Client: A methionine sits between acidic and oily side chains at this site on the DjlA N-terminal domain-containing co-chaperone from Bacteroidota. My binder is an antibody Fv.

Target: MYTNVVNNQDQALCHLFFHCCLEDNQFTEAEMDNLSGKLVTLGLQPKVHIKDELISYRSYKPSITSENEKAYLAWLIQLIRPVNELALYSYCVELCISDPTLDAREASFLSLLAEILDIRPDIAMIIEKLMAQRKTVELQKVF

Starting Fv: VH: QVQLVQSGAEVKKPGASVKVSCKASGYTFTNYGIVWVRQAPGQGLEWMGDLDPDDGDTFYSENFKGRVTMTRDTSTSTVYMELSSLRSEDTAVYYCARQIPHFDIITHWGQGTLVTVSS VL: DIQMTQSPSSLSASVGDRVTITCQASQDINGHLSWYQQKPGKAPKLLIYYADFLYDGVPSRFSGSGSGQDYTLTISSLQPEDFATYYCLQSKDKPFTFGQGTKLEIK

Backbone model:
Amino acid sequence: MYTNVVNNQDQALCHLFFHCCLEDNQFTEAEMDNLSGKLVTLGLQPKVHIKDELISYRSYKPSITSENEKAYLAWLIQLIRPVNELALYSYCVELCISDPTLDAREASFLSLLAEILDIRPDIAMIIEKLMAQRKTVELQKVF
Amino acid sequence: QVQLVQSGAEVKKPGASVKVSCKASGYTFTNYGIVWVRQAPGQGLEWMGDLDPDDGDTFYSENFKGRVTMTRDTSTSTVYMELSSLRSEDTAVYYCARQIPHFDIITHWGQGTLVTVSS
Amino acid sequence: DIQMTQSPSSLSASVGDRVTITCQASQDINGHLSWYQQKPGKAPKLLIYYADFLYDGVPSRFSGSGSGQDYTLTISSLQPEDFATYYCLQSKDKPFTFGQGTKLEIK
């Protein structure tokens, strides 16, 4: 049960990022690189044992369904207590867009997250477009 | 493309030192760890230690008891492993490898450097 | 230090066989285990990390499983190119340690 595993702000942020990246039994090198960079930038590396947190996330991830995902995300967000919710949302969008497009699961997840963060739908859409355009520039090296 | 290119084979006498280089390319050098692993002829793999190229921090296996030194030159994207007081049992292929930080996953390996220690 | 013991030390199998190789740790490593394939004269290649994650580009006939102290690499349908030596590596605590290797020979 995730409520027994995730009990502080640093864990909750780490597990939110895992939830953005992990799908099925794969954690690609590109996803690991992207996540590792964000953990360093945010100063999380010394605050949590990242390797053990990944194992913990995987232990409960199968219990997260479309019926309980909103409650799960609400649990994480109440522990994070973000004051910069637009920035948090943008980090999550960036982690989801390993290519410039979102699949249906990612779109559903991001919609739930935006609702919990109280982000207006039009603002959420602009952030998604911004991150997708930045990803395109990274891949193509052209504006 | 991620590449780790090591220096050429070396022949040394007992008591000497050897310094093996590992030049990285195709990625941001300071963002990934470097691991050194050796393999004696017909034997398994032995983890020697690692280096964080960002700050130069190292961890060495106790088996090498102050005989190993790992350094880096960020201007050339190169890591060095120096092994001193060589013995015949140090004859091995020495590999450098790239490690994803925080996850400690070794994903890319150099071609290996044969070091032969003989009288 | 954490000791890693692989079984068997060597085995022979035919193309199409299902092959299993095991690693046992001297203490709980909580899934911090990877598997490598090494062919003669070549550097090792990563197959599996964190017990059961398949590395990019590795054929799906390779799979990993296990928890705690006991881990397994499975090749579901052996191919001629799978002739190699296989190593596990624990990355729970430094110094990281390899198993002694399992040599897989194709009949």

Consultant: The structures are models, so read every effect on binding as a prediction, not a measurement. Binder residues carry HC or LC, for heavy or light chain, and the rest are the target's. Numbering is sequential along each chain.

Client: HC H108, in CDR-H3, only grazes E29. Should HC H108K be avoided?

Consultant: Not necessarily; it's predicted to be neutral. Lysine also just grazes E29, perhaps too loosely for its charge to help. The starting design remains the baseline.

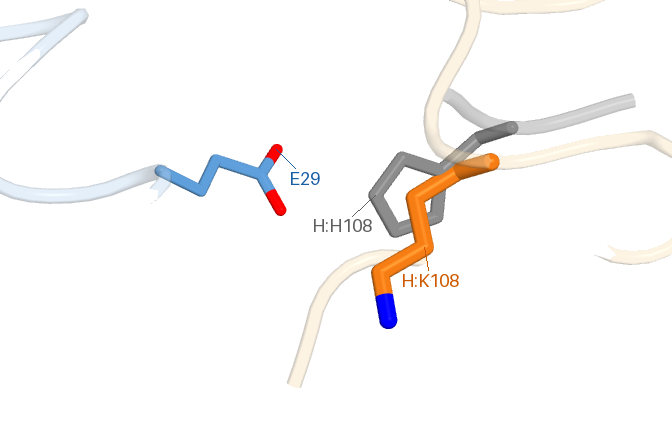
HC H108K beside target E29, with the old side chain gray, the new one orange and the target blue. The close-ups each come from a single predicted structure, whose polar contacts are dashed; the text follows the consensus of the predictions, so the two can differ.

Client: HC F103 nestles among F18, F27, L35, I50 and L54. In CDR-L2, LC D52 bonds with N25 and R58, and LC Y55 with E29. Does combining HC F103I, LC D52S and LC Y55G improve binding?

Consultant: No, a large predicted regression, with no reliable docking. Removing a ring from the hydrophobic pocket, a salt bridge and a hydrogen bond together leaves the cause open.

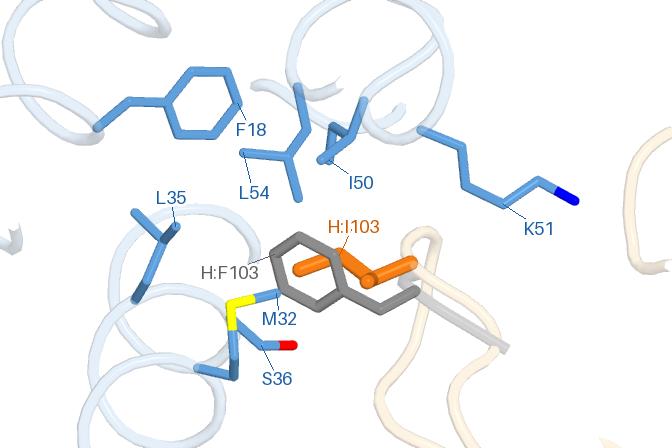
HC F103I with target F18, L35, I50 and L54.

Client: HC I100 rests on E29 and M32, and LC F53 on L22, N25, F27 and R58. Would HC I100K and LC F53D, plus HC F103W in the pocket, make the binder better?

Consultant: Probably not; it looks far worse, and its placement is uncertain. Tryptophan may crowd the pocket, or the new charges may spoil hydrophobic packing.

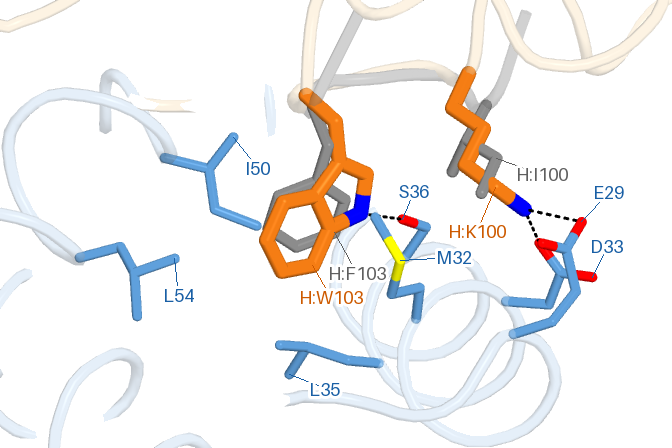
HC F103W and HC I100K with target E29, M32, L35 and I50.

Client: LC K92, in CDR-L3, forms a salt bridge with the target's D52. Does LC K92E make this a weaker binder?

Consultant: No, predicted binding is about unchanged, and the baseline stands. Like charges now sit together, and LC H32 loses its bond to D52 while reaching I55. The salt bridge seems dispensable.

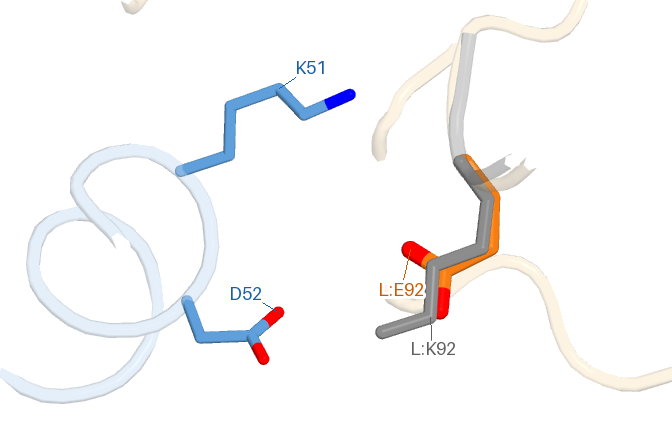
LC K92E with target K51 and D52.

Client: HC H102 lies against S36, V40, Q45 and I50, while LC H32 touches K51 and hydrogen-bonds to D52. Will the target be bound less tightly after HC H102N and LC H32E?

Consultant: No, about equally tightly in the model, so neither is kept. Asparagine bonds to Q45 but leaves S36 and V40. Glutamate pairs with K51 but sits near the negative D52. Gains and losses may cancel.

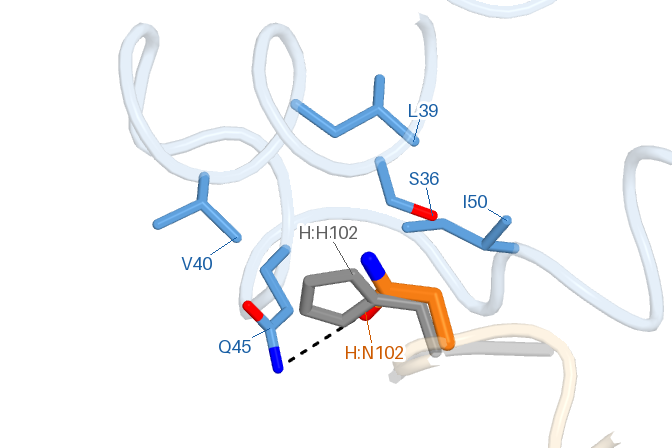
HC H102N with target S36, V40, Q45 and I50.

Client: HC T107 touches E29, and LC Y50 leans on K51 and L54. Should HC T107V with LC Y50R be avoided?

Consultant: Yes, predicted binding drops sharply, and no convincing complex emerges. Arginine could be repelled by K51, and valine has no hydroxyl to offer E29. Either might be responsible.

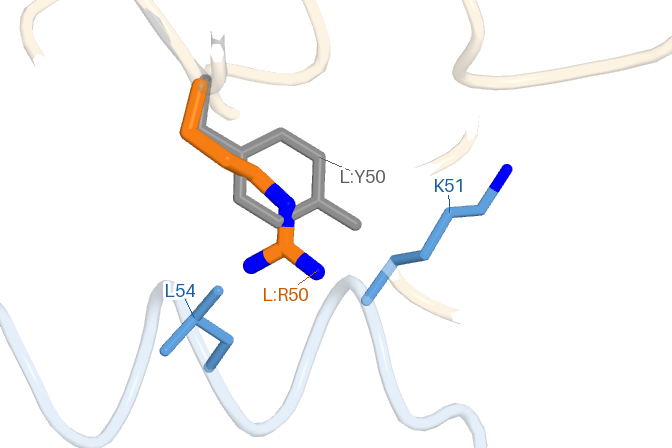
LC Y50R, overlaid on the baseline's pose, with target K51 and L54.

Client: HC R98 forms a salt bridge with E29, and LC L54 brushes N25. Do HC R98I and LC L54V, with HC F103H in the pocket, represent an improvement?

Consultant: No, a major regression is predicted, without a dependable binding mode. Plausibly E29 misses its charged partner, or histidine is too polar for the pocket.

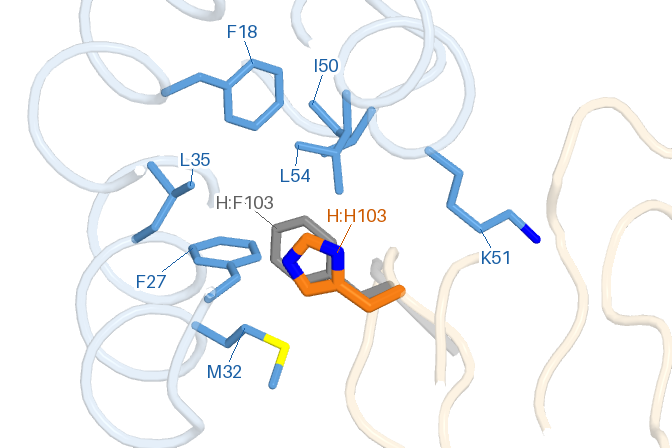
HC F103H, overlaid on the baseline's pose, with target F18, F27, I50 and L54.

Client: HC Y32, in CDR-H1, touches and hydrogen-bonds to D33. Would HC Y32M, with the pocket substitution HC F103Q, make the binder better?

Consultant: Probably not; it looks much worse, and the model can't place it confidently. I suspect the polar glutamine among oily residues, though methionine also gives up the D33 bond.

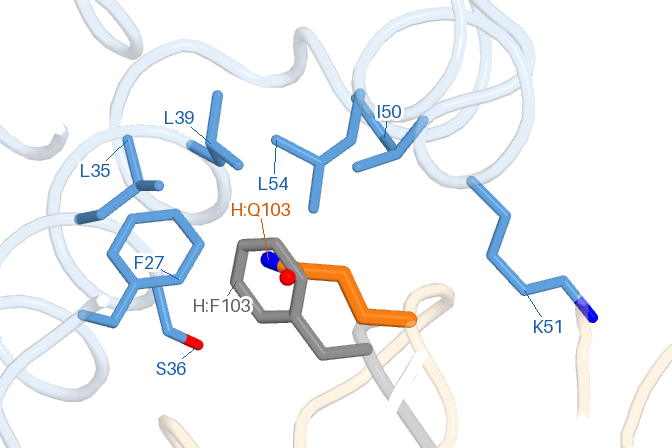
HC F103Q with target F27, L35, I50 and L54.

Client: HC P101 skims S36, HC H102 covers the V40 patch, and LC F96 barely reaches K51. Do HC P101A, HC H102K and LC F96K weaken the binder?

Consultant: Yes, it's predicted to be far weaker, with no settled orientation. Losing proline may loosen CDR-H3, or the lysines may sit badly near V40 and K51.

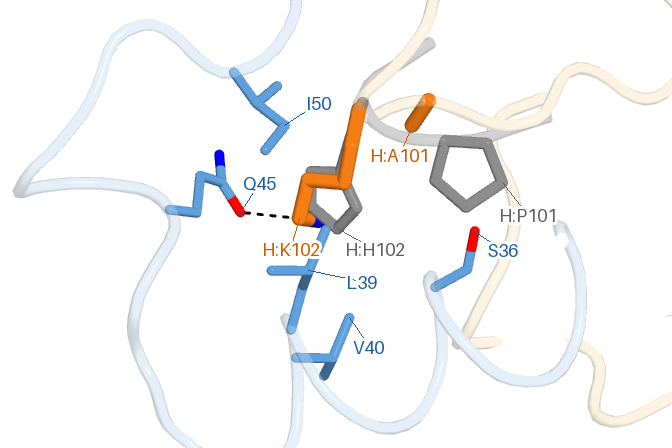
HC H102K and HC P101A with target S36, V40, Q45 and I50.

Client: LC Y50 packs against K51 and L54. Will the target be bound less tightly after LC Y50F alone?

Consultant: No, the expected affinity is similar, so tyrosine stays. Phenylalanine loses K51 but keeps L54 and shows a backbone hydrogen bond with R58. The hydroxyl appears optional.

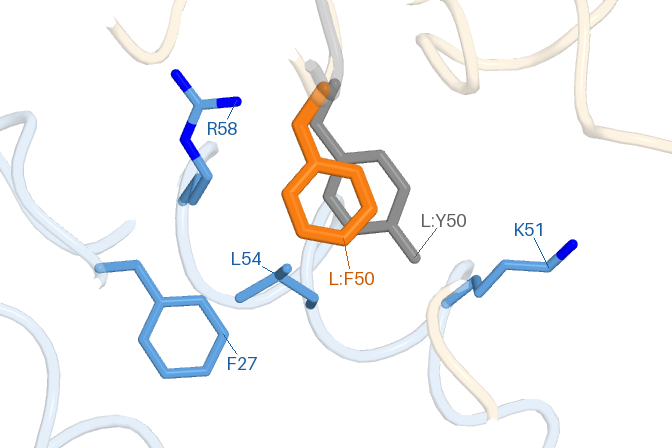
LC Y50F with target F27, K51, L54 and R58.

Client: HC I100 contacts E29 and M32, and HC H102 contacts S36, V40, Q45 and I50. Should HC I100T with HC H102Y be avoided?

Consultant: No, the pair boosts predicted binding and becomes the baseline. Threonine hardly touches E29, while tyrosine retains all four neighbors. HC T107 gains a bond to E29, and HC F103 trades L35 for M32. A larger ring may cover the V40 patch better, but the credit can't be divided.

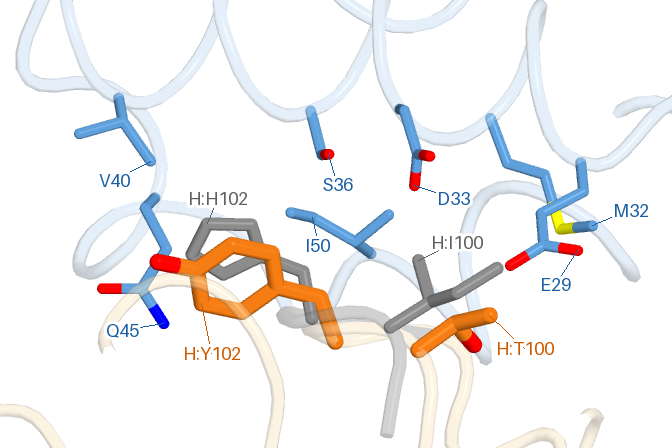
HC H102Y and HC I100T with target E29, M32, V40 and I50.

Client: HC I105 sits against M32. Does the HC I105V variant represent an improvement?

Consultant: Yes, a predicted improvement, and it joins the baseline. Valine still touches M32, and LC Y55 now packs against E29. Slightly less bulk may let the surfaces settle together.

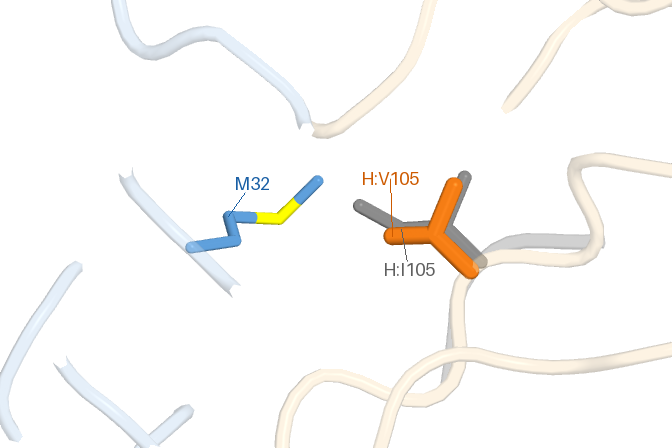
HC I105V with target M32.

Client: LC Y55 both touches and hydrogen-bonds to E29. Would LC Y55W make the binder better?

Consultant: Probably not; it looks worse, so it's dropped. Tryptophan keeps the packing but loses the bond. HC T107 also loses its E29 bond, and HC V105 leaves M32, suggesting the bulkier ring disturbs its neighbors.

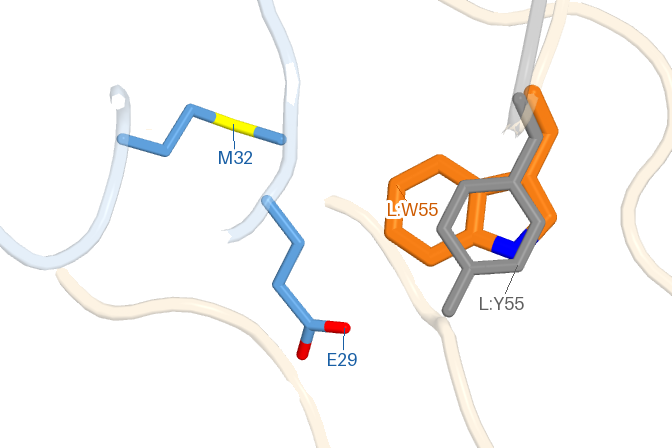
LC Y55W with target E29 and M32.

Client: HC Y32 bonds to D33, HC Y102 covers the V40 patch, and LC K94 has no lasting target contact. Do HC Y32T, HC Y102F and LC K94D make a weaker binder?

Consultant: No, a stronger one by prediction, and all three enter the baseline. Phenylalanine keeps the same neighbors, while threonine and aspartate make no steady contact. HC R98 adds a salt bridge to D33, perhaps using room the tyrosine vacated. HC H108 bonds to E29, and the HC P101 backbone to S36. No single substitution can be credited.

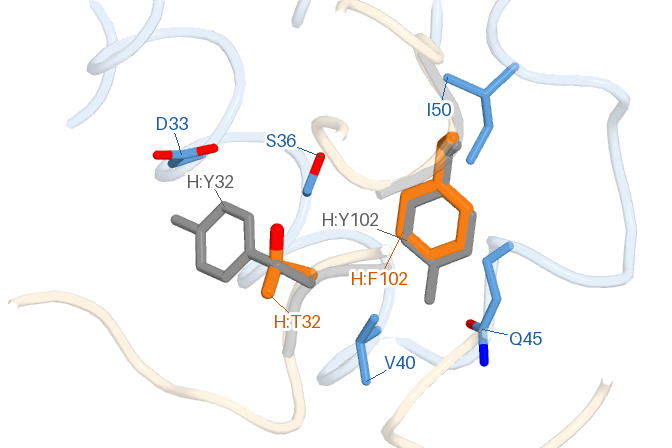
HC Y102F and HC Y32T with target D33, S36, V40 and I50.

Client: LC G31 grazes I55, LC Y50 now contacts K51, L54, I55 and R58, and LC Y55 holds E29. Will the target be bound less tightly after LC G31V, LC Y50V and LC Y55W?

Consultant: Yes, far less tightly in the model. LC V31 packs against I55, but LC V50 scarcely reaches the target. LC W55 touches E29 and M32 without the hydrogen bond, and HC R98 loses its salt bridge to E29. Lost ring packing probably compounds the disruption around E29.

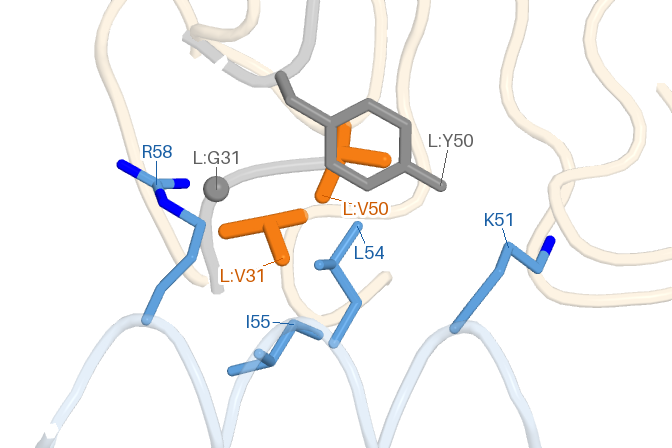
LC Y50V and LC G31V with target K51, L54, I55 and R58.

Client: Which design comes out best?

Consultant: The one carrying HC Y32T, HC I100T, HC H102F, HC I105V and LC K94D. Its interface is confidently modeled, and its predicted binding is far better than at the start.

Final Fv: VH: QVQLVQSGAEVKKPGASVKVSCKASGYTFTNTGIVWVRQAPGQGLEWMGDLDPDDGDTFYSENFKGRVTMTRDTSTSTVYMELSSLRSEDTAVYYCARQTPFFDVITHWGQGTLVTVSS VL: DIQMTQSPSSLSASVGDRVTITCQASQDINGHLSWYQQKPGKAPKLLIYYADFLYDGVPSRFSGSGSGQDYTLTISSLQPEDFATYYCLQSKDDPFTFGQGTKLEIK

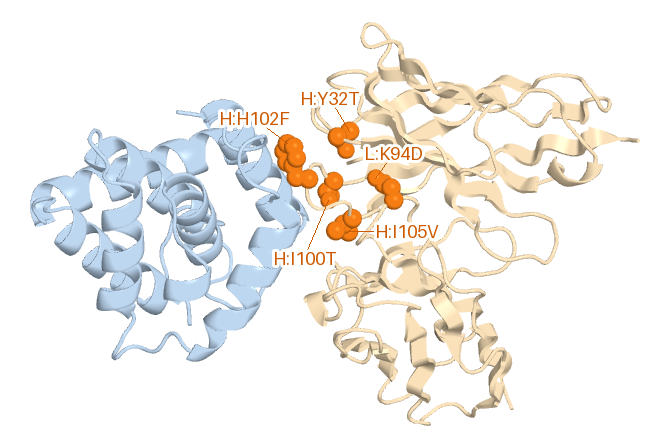
The final complex, with the target pale blue, the binder pale orange and the changed side chains as orange spheres.

Client: What does this target want from a binder?

Consultant: The predictions favor a hydrophobic center with polar partners around it. Keep phenylalanine at HC 103, against F18, F27, M32, I50 and L54; every replacement fares badly, though always alongside other substitutions. They also favor an aromatic ring at HC 102 over V40 and I50, a compact valine at HC 105 against M32, and tyrosine or phenylalanine at LC 50 against L54.

Around that center, the favored design pairs HC R98 with E29 and D33, HC D104 with K51, and LC D52 with R58, while LC Y55 and HC T107 hydrogen-bond to E29. Charge at LC 92 seems to matter little. Avoid tryptophan at LC 55, and be wary of losing the ring at LC 50 or putting polar side chains into the pocket.